# Side-chain changes in a nanobody designed against DRN13_01235

The starting design is a 122-residue nanobody that sits against a mostly helical surface of the DNA-binding protein DRN13_01235, using all three of its binding loops (CDR1 to CDR3). All structures and binding outcomes here are computed, and none comes from an experiment.

Target sequence: MSNDELEEIKRRKLEELRRQLAYQQAIQEQEEIEREEIEEERRRILSLILTQEARERLARIKMARPEFARAIEDQLILLAQNGRIKSKIDDDQLKELLSRLARSKRDIKIRRRGL

Starting design: ELQLVESGGGLVQAGGSLTVSCAASGFEIRIVTMGWSRQAPGKERELVAGIRISGRTIYADTVKGRFTISRDNAKNTLYLQMNSLKPEDTAMYYCARITLLSGLRISSYDYWGQGTQVTVSG

The two are predicted to dock like this:
Amino acid sequence: MSNDELEEIKRRKLEELRRQLAYQQAIQEQEEIEREEIEEERRRILSLILTQEARERLARIKMARPEFARAIEDQLILLAQNGRIKSKIDDDQLKELLSRLARSKRDIKIRRRGL
Amino acid sequence: ELQLVESGGGLVQAGGSLTVSCAASGFEIRIVTMGWSRQAPGKERELVAGIRISGRTIYADTVKGRFTISRDNAKNTLYLQMNSLKPEDTAMYYCARITLLSGLRISSYDYWGQGTQVTVSG
């Protein structure tokens, strides 16, 4: 195999690698766009089912406990999508929901200790 | 109780048009992603069209430019307008909802209807 033939093979390999990297970059960019769309859709649902004051409280919780806030949002969205939310949830109702989730978590721990 | 009821299927000549509809009850379609899928005999079910909560639409390549998905949030009804029909479009058409907010992809349907048959002759 001549040096010219070897250099042609290397050039073709480099071009193929460049195409593969560009394809992977395009896939990553599309995934980011889709993630942003999902977050916008979540905000739309939450705006329909929560008052402004309730949304502000949830935003403060999200700053301190992001995984907990996400779980609350997921539950609220699921309830809304299954027709279980008839009117906007105000700040007092959100506080009550949060208190019930904390009590349910403590009830599980108490039940386990009593076993 | 959650229900999806498709209607409007039938027999149509190639090159013709048909609109199928899906009446939803027990939930509001404006807060879920809705879609149409189809299954021809001996074939896998395939996504035909989808409409996201934002209203953005998605189409399979095989139906782009011929089919239009739409919704009427006030009537809680999903539509698929099918134009320039081909014999290859013959299938049972299913209305479905997709729960994308749980991190599931389009293939994660949590409800679908009984279907409506569309048959394209000629």

Residues are numbered sequentially along each chain, not by an antibody scheme. In CDR1, binder R30 rests on target L48. Binder I31 lies against target I45, A80 and Q81, with a backbone hydrogen bond to Q81, which binder V32 also touches. CDR2 faces an acidic patch: binder R52 forms salt bridges with target E37 and E41, binder R56 pairs with target E37, and binder I53 leans on target E41 and I45. In CDR3, binder R97 hydrogen-bonds to target N82 and the backbone of Q81, while binder L101 meets target I77.

Each candidate is made from the best design so far, called the working design, and is compared with it.

1. I53L with R97Y is evaluated for its effect on binding, and the predicted call is neutral. In CDR2, leucine keeps the contacts of isoleucine with target E41 and I45 and adds a backbone hydrogen bond to R44. In CDR3, tyrosine gives up the arginine's hydrogen bonds to target Q81 and N82 and only grazes N82. The pose shifts, bringing binder T99 and L100 to target Q81, while binder R52 loses its packing against target E41. Gains and losses may cancel, and neither change is kept.

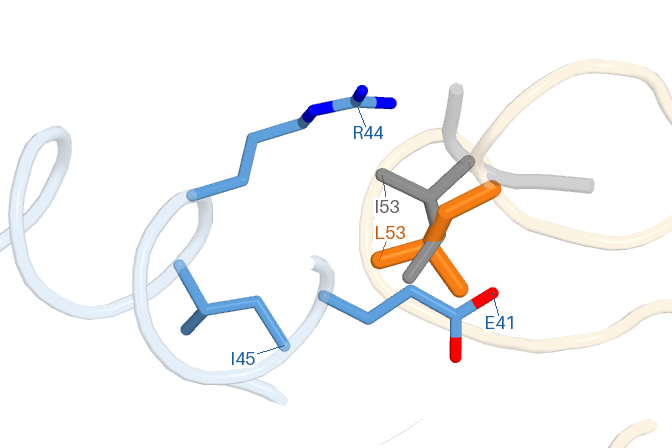
I53L is shown near target E41, R44 and I45, with the old side chain in gray, the new one in orange and target residues in blue. Only one of the repeated predictions is pictured each time, with dashes for its possible hydrogen bonds; a bond that most other predictions lack is treated as absent in the text.

2. The binder carrying R30N and R52F is predicted to underperform the working design by a wide margin. It cannot be placed reliably on the target, so its new contacts are unknown. Asparagine is shorter than the CDR1 arginine that lies on target L48, and phenylalanine cannot replace the CDR2 salt bridges to target E37 and E41. Losing that charge pairing is a plausible cause, although the two changes are not separated. Both are dropped.

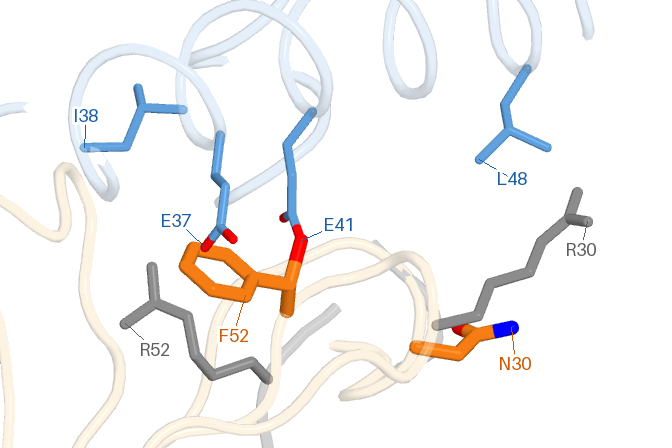
R52F and R30N are shown with target E37, I38, E41 and L48.

3. What T33Q and S54T produce together is tighter predicted binding. Binder position 33, in CDR1, has no stable contact before or after. In CDR2, serine 54 only brushes target E37, E41 and R44, whereas threonine hydrogen-bonds to E37 and settles against the other two. Binder T99 and L100 also engage target Q81. Threonine retains a hydroxyl and adds a methyl group, which may fill space between these long charged side chains, but an indirect contribution from T33Q cannot be excluded. Both changes enter the working design.

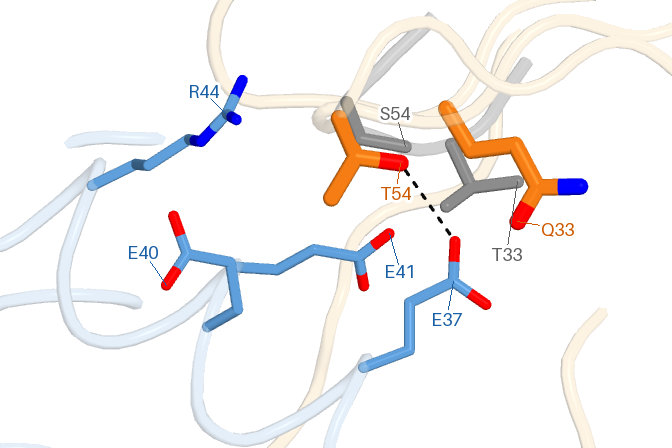
S54T and T33Q are shown with target E37, E40, E41 and R44.

4. The candidate with R30S and I53D is set against the working design, and its computed binding is far inferior. No dependable pose emerges. Serine offers little surface to replace the arginine on target L48, and aspartate puts a negative charge where isoleucine touches target E41. Repulsion from the acidic patch is a reasonable inference, though either change could contribute. Neither is retained.

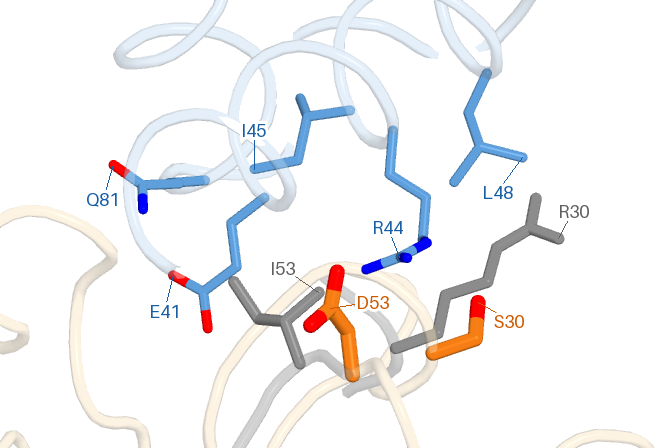
I53D and R30S are shown with target E41, R44, I45, L48 and Q81.

5. With S102G, the predicted strength of binding persists. This CDR3 serine touches target D74 and hydrogen-bonds to it, while glycine, lacking a side chain, makes no lasting contact. The bond therefore seems to add little, perhaps because water can satisfy the same groups. The working design keeps serine.

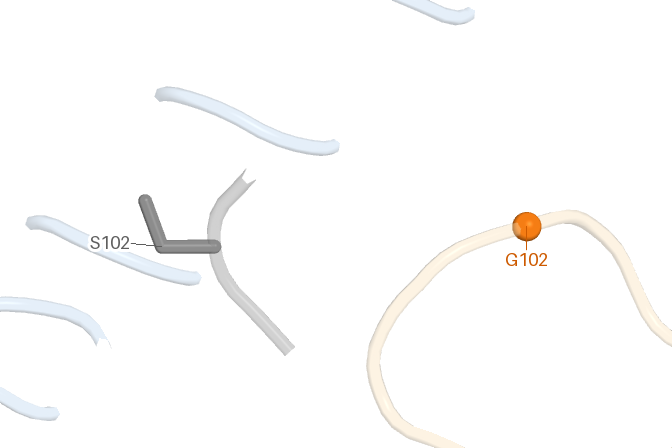
S102G is shown with the old binder laid onto the new pose and no target residue close enough to draw.

6. Y109F is assessed next, and the computed verdict is neutral. The change removes a hydroxyl from a CDR3 ring that has no regular contact with the target in either form. The backbone hydrogen bond between binder L100 and target Q81 disappears without evident cost. The change is not adopted.

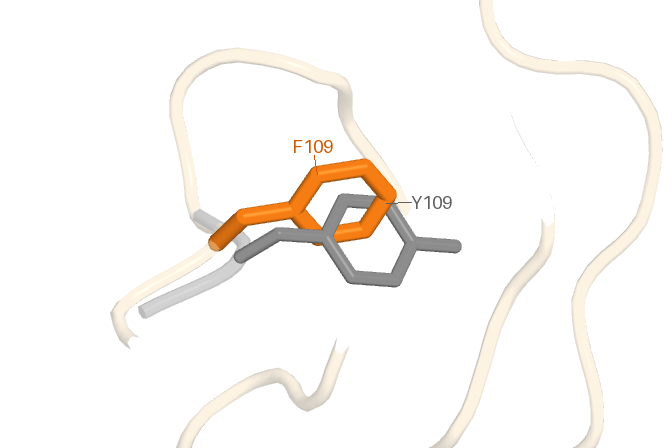
Y109F is shown, with no target residue near enough to draw.

7. Carrying I31R, the binder falls far short of the working design in predicted binding. The CDR1 isoleucine fits against target I45, A80 and Q81 and makes a backbone hydrogen bond to Q81, whereas the arginine candidate has no trustworthy placement. A long, charged side chain probably suits this largely nonpolar spot poorly. Isoleucine stays.

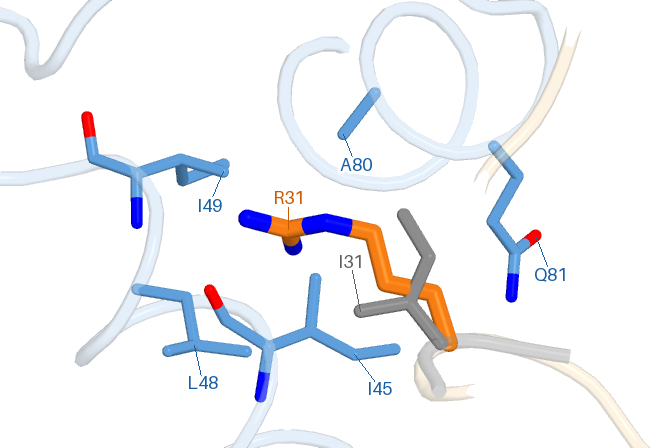
The I31R candidate is laid onto the earlier design's pose, beside target I45, L48, I49, A80 and Q81.

8. What R30K and R52G yield is much weaker modelled binding. Lysine 30 scarcely reaches target L48, on which arginine rests, and glycine 52 forfeits the salt bridges to target E37 and E41. In a shifted pose, binder Q33, I53 and T54 find new contacts with target E41, R44 and E40, respectively. However, binder I31 and T99 lose their packing against target Q81, and binder T54 loses its hydrogen bond to target E37. Both candidates lacking binder R52 fare badly, which suggests that its charge pairing matters, but both also alter position 30. The changes are discarded.

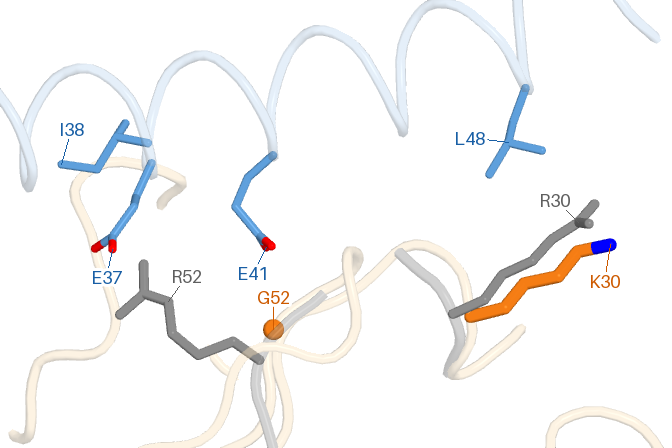
R52G and R30K are shown with target E37, I38, E41 and L48.

9. The I98T candidate is compared with the working design, and its predicted binding is superior. This CDR3 residue makes no sustained contact with the target as either isoleucine or threonine, but the contacts of its neighbors change. Binder T99 now lies against target L78 and takes over from binder L100 in forming a backbone hydrogen bond to target Q81. Binder L101 gains a nonpolar contact with target I38. The smaller, more polar side chain may let the loop settle more favorably. I98T joins the working design.

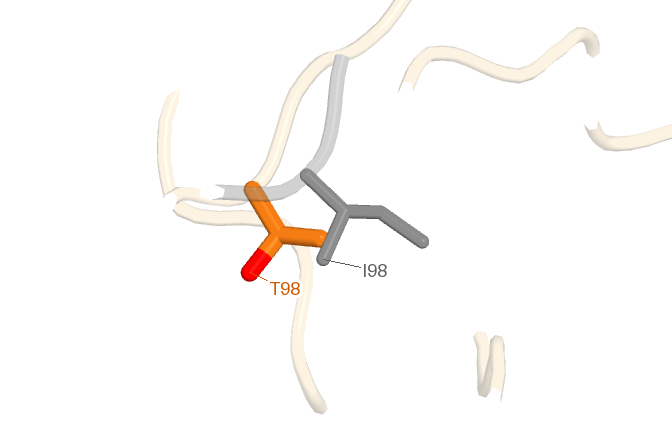
I98T is shown, with no target residue within drawing distance.

10. With R30Q and S102G, the expected strength of binding holds steady. Glutamine rests on target L48 as arginine does, presumably through its methylene groups. Binder S102 has no stable contact in the current working design, and glycine only skims target E34, I38 and E41. Little differs at the interface, and neither change is carried forward.

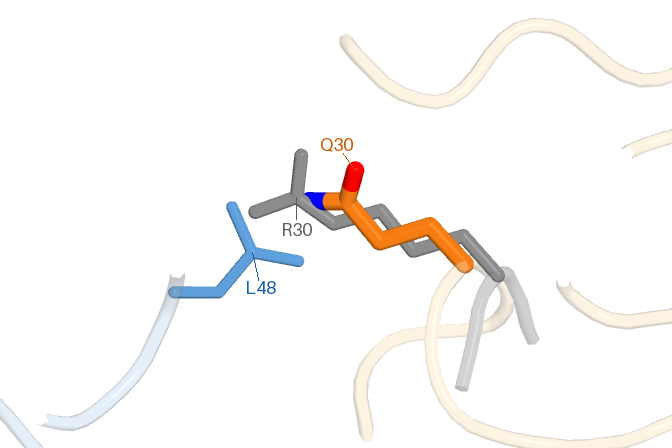
R30Q is shown beside target L48.

11. G103R is evaluated, and the predicted effect on binding is neutral. Where the CDR3 glycine has no consistent partner, arginine forms a salt bridge and a backbone hydrogen bond with target E34. The charges are complementary, but the cost of immobilizing a flexible side chain and displacing its water may offset the gain. Glycine remains.

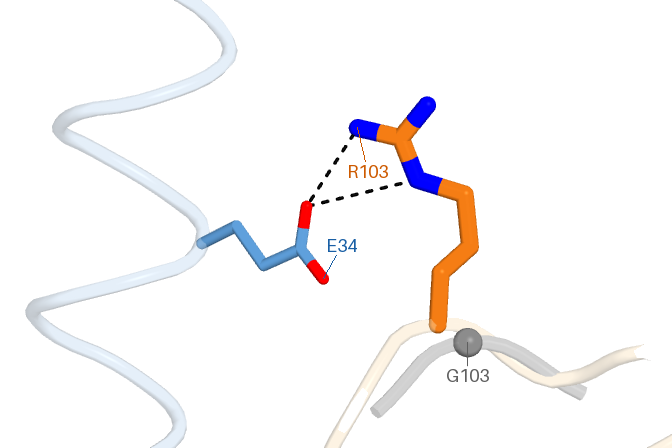
G103R is shown beside target E34.

12. The binder bearing I53N is predicted to bind far less well than the working design. Asparagine preserves the CDR2 contact with target E41 and adds a hydrogen bond to its backbone, while binder T54 and L101 gain contacts with target E40 and E41, respectively. These contacts do not explain the decline. Considered with the leucine and aspartate candidates, the result suggests that position 53 prefers a nonpolar side chain, possibly because a polar one is costly to shield from water. The change is rejected.

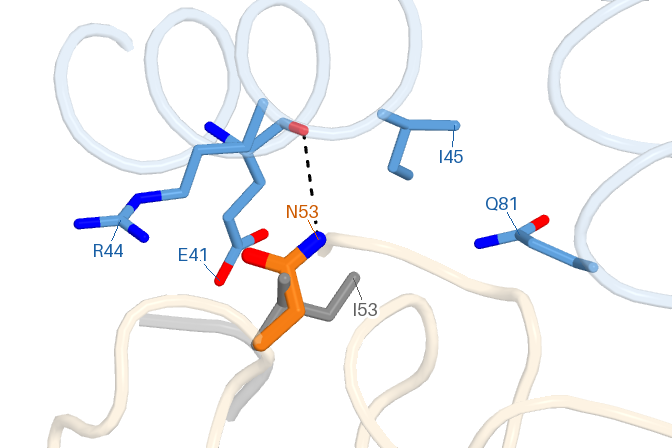
I53N is shown with target E41, R44, I45 and Q81.

13. What I31D produces is far weaker computed binding. The candidate has no reliable pose to compare with the isoleucine's fit against target I45, A80 and Q81. Since charges of both signs fare badly at this CDR1 position, the likely problem is the loss of nonpolar packing combined with partial burial of a charge. The working design is unchanged.

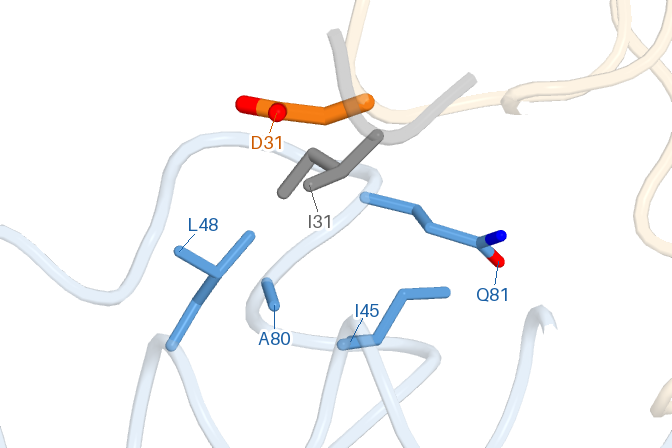
I31D is shown with target I45, L48, A80 and Q81.

14. The R30L candidate is set against the working design, and its predicted binding is about the same. Leucine takes the arginine's place against target L48. This contact appears to depend on hydrocarbon surface, which both residues supply, with no need for a positive charge. The change is not kept.

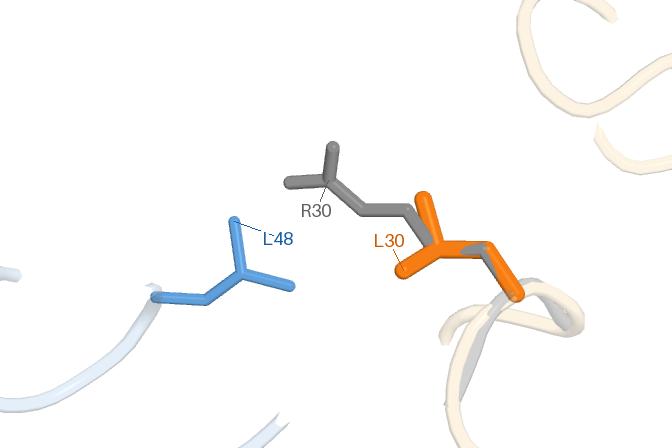
R30L is shown beside target L48.

15. With R30Q alone, the modelled strength of binding persists. Glutamine again maintains the contact with target L48, and binder T54 gains a backbone hydrogen bond to target R44 without clear benefit. This agrees with candidate 10 and makes it unlikely that its two changes conceal opposing effects. Arginine stays in the working design.

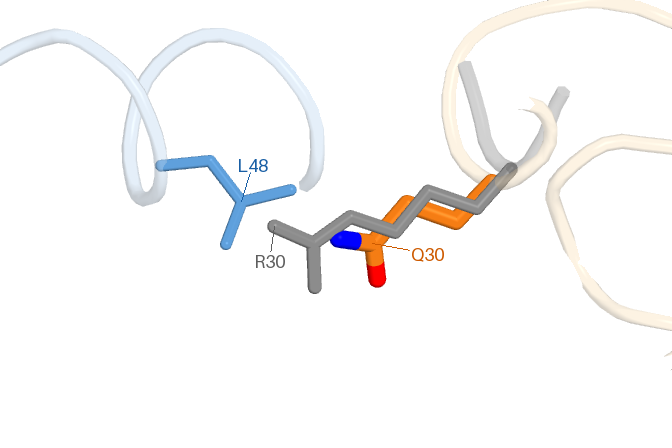
The single change R30Q is shown with target L48.

16. T54Y is evaluated for its effect on binding, and the predicted call is unfavorable. The CDR2 threonine hydrogen-bonds to target E37 and nestles against E37, E41 and R44. Tyrosine keeps the contacts with E41 and R44, reaches E40 and adds a backbone hydrogen bond to E41, but it no longer engages E37. The large ring probably cannot put its hydroxyl where threonine does. Threonine is retained.

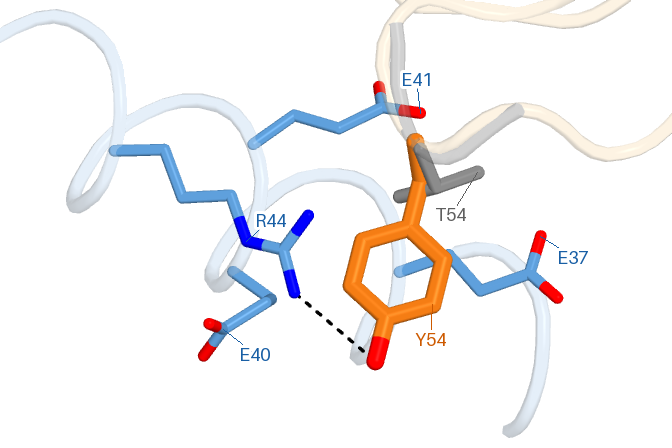
T54Y is shown with target E37, E40, E41 and R44.

The best design overall is candidate 9, which carries T33Q, S54T and I98T. It is predicted to bind far better than the starting design, with moderate confidence in the modelled interface.

Final design: ELQLVESGGGLVQAGGSLTVSCAASGFEIRIVQMGWSRQAPGKERELVAGIRITGRTIYADTVKGRFTISRDNAKNTLYLQMNSLKPEDTAMYYCARTTLLSGLRISSYDYWGQGTQVTVSG

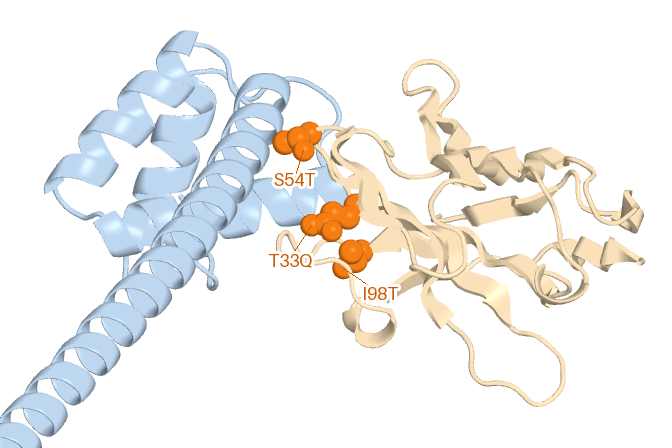
The whole final complex is shown with the target in pale blue, the binder in pale orange and the side chains changed by T33Q, S54T and I98T as orange spheres.

Against this target, the predictions favor a binder that combines nonpolar packing around target I45, A80 and Q81 with positive charge opposite target E37 and E41. Binder I31 supplies that packing, with V32, R97 and T99 also engaging target Q81 and binder L101 lying against target I38 and R42. Binder R52 and R56 supply the charge, although R52 is only changed alongside another residue and R56 is untested. Beside them, the predictions favor an aliphatic side chain at position 53 and a compact hydrogen-bonding threonine at 54, whose gain is seen together with glutamine at 33. Threonine is also preferred to isoleucine at 98, apparently through its effect on the CDR3 loop.

Binder position 30 accepts arginine, glutamine or leucine, each of which maintains contact with target L48, and the changes tried at 102, 103 and 109 make little predicted difference. The predictions argue against charge at 31, a small polar or acidic residue at 53, a bulky ring at 54 and, less directly, removal of the arginine at 52. An extra hydrogen bond or salt bridge does not by itself imply tighter predicted binding.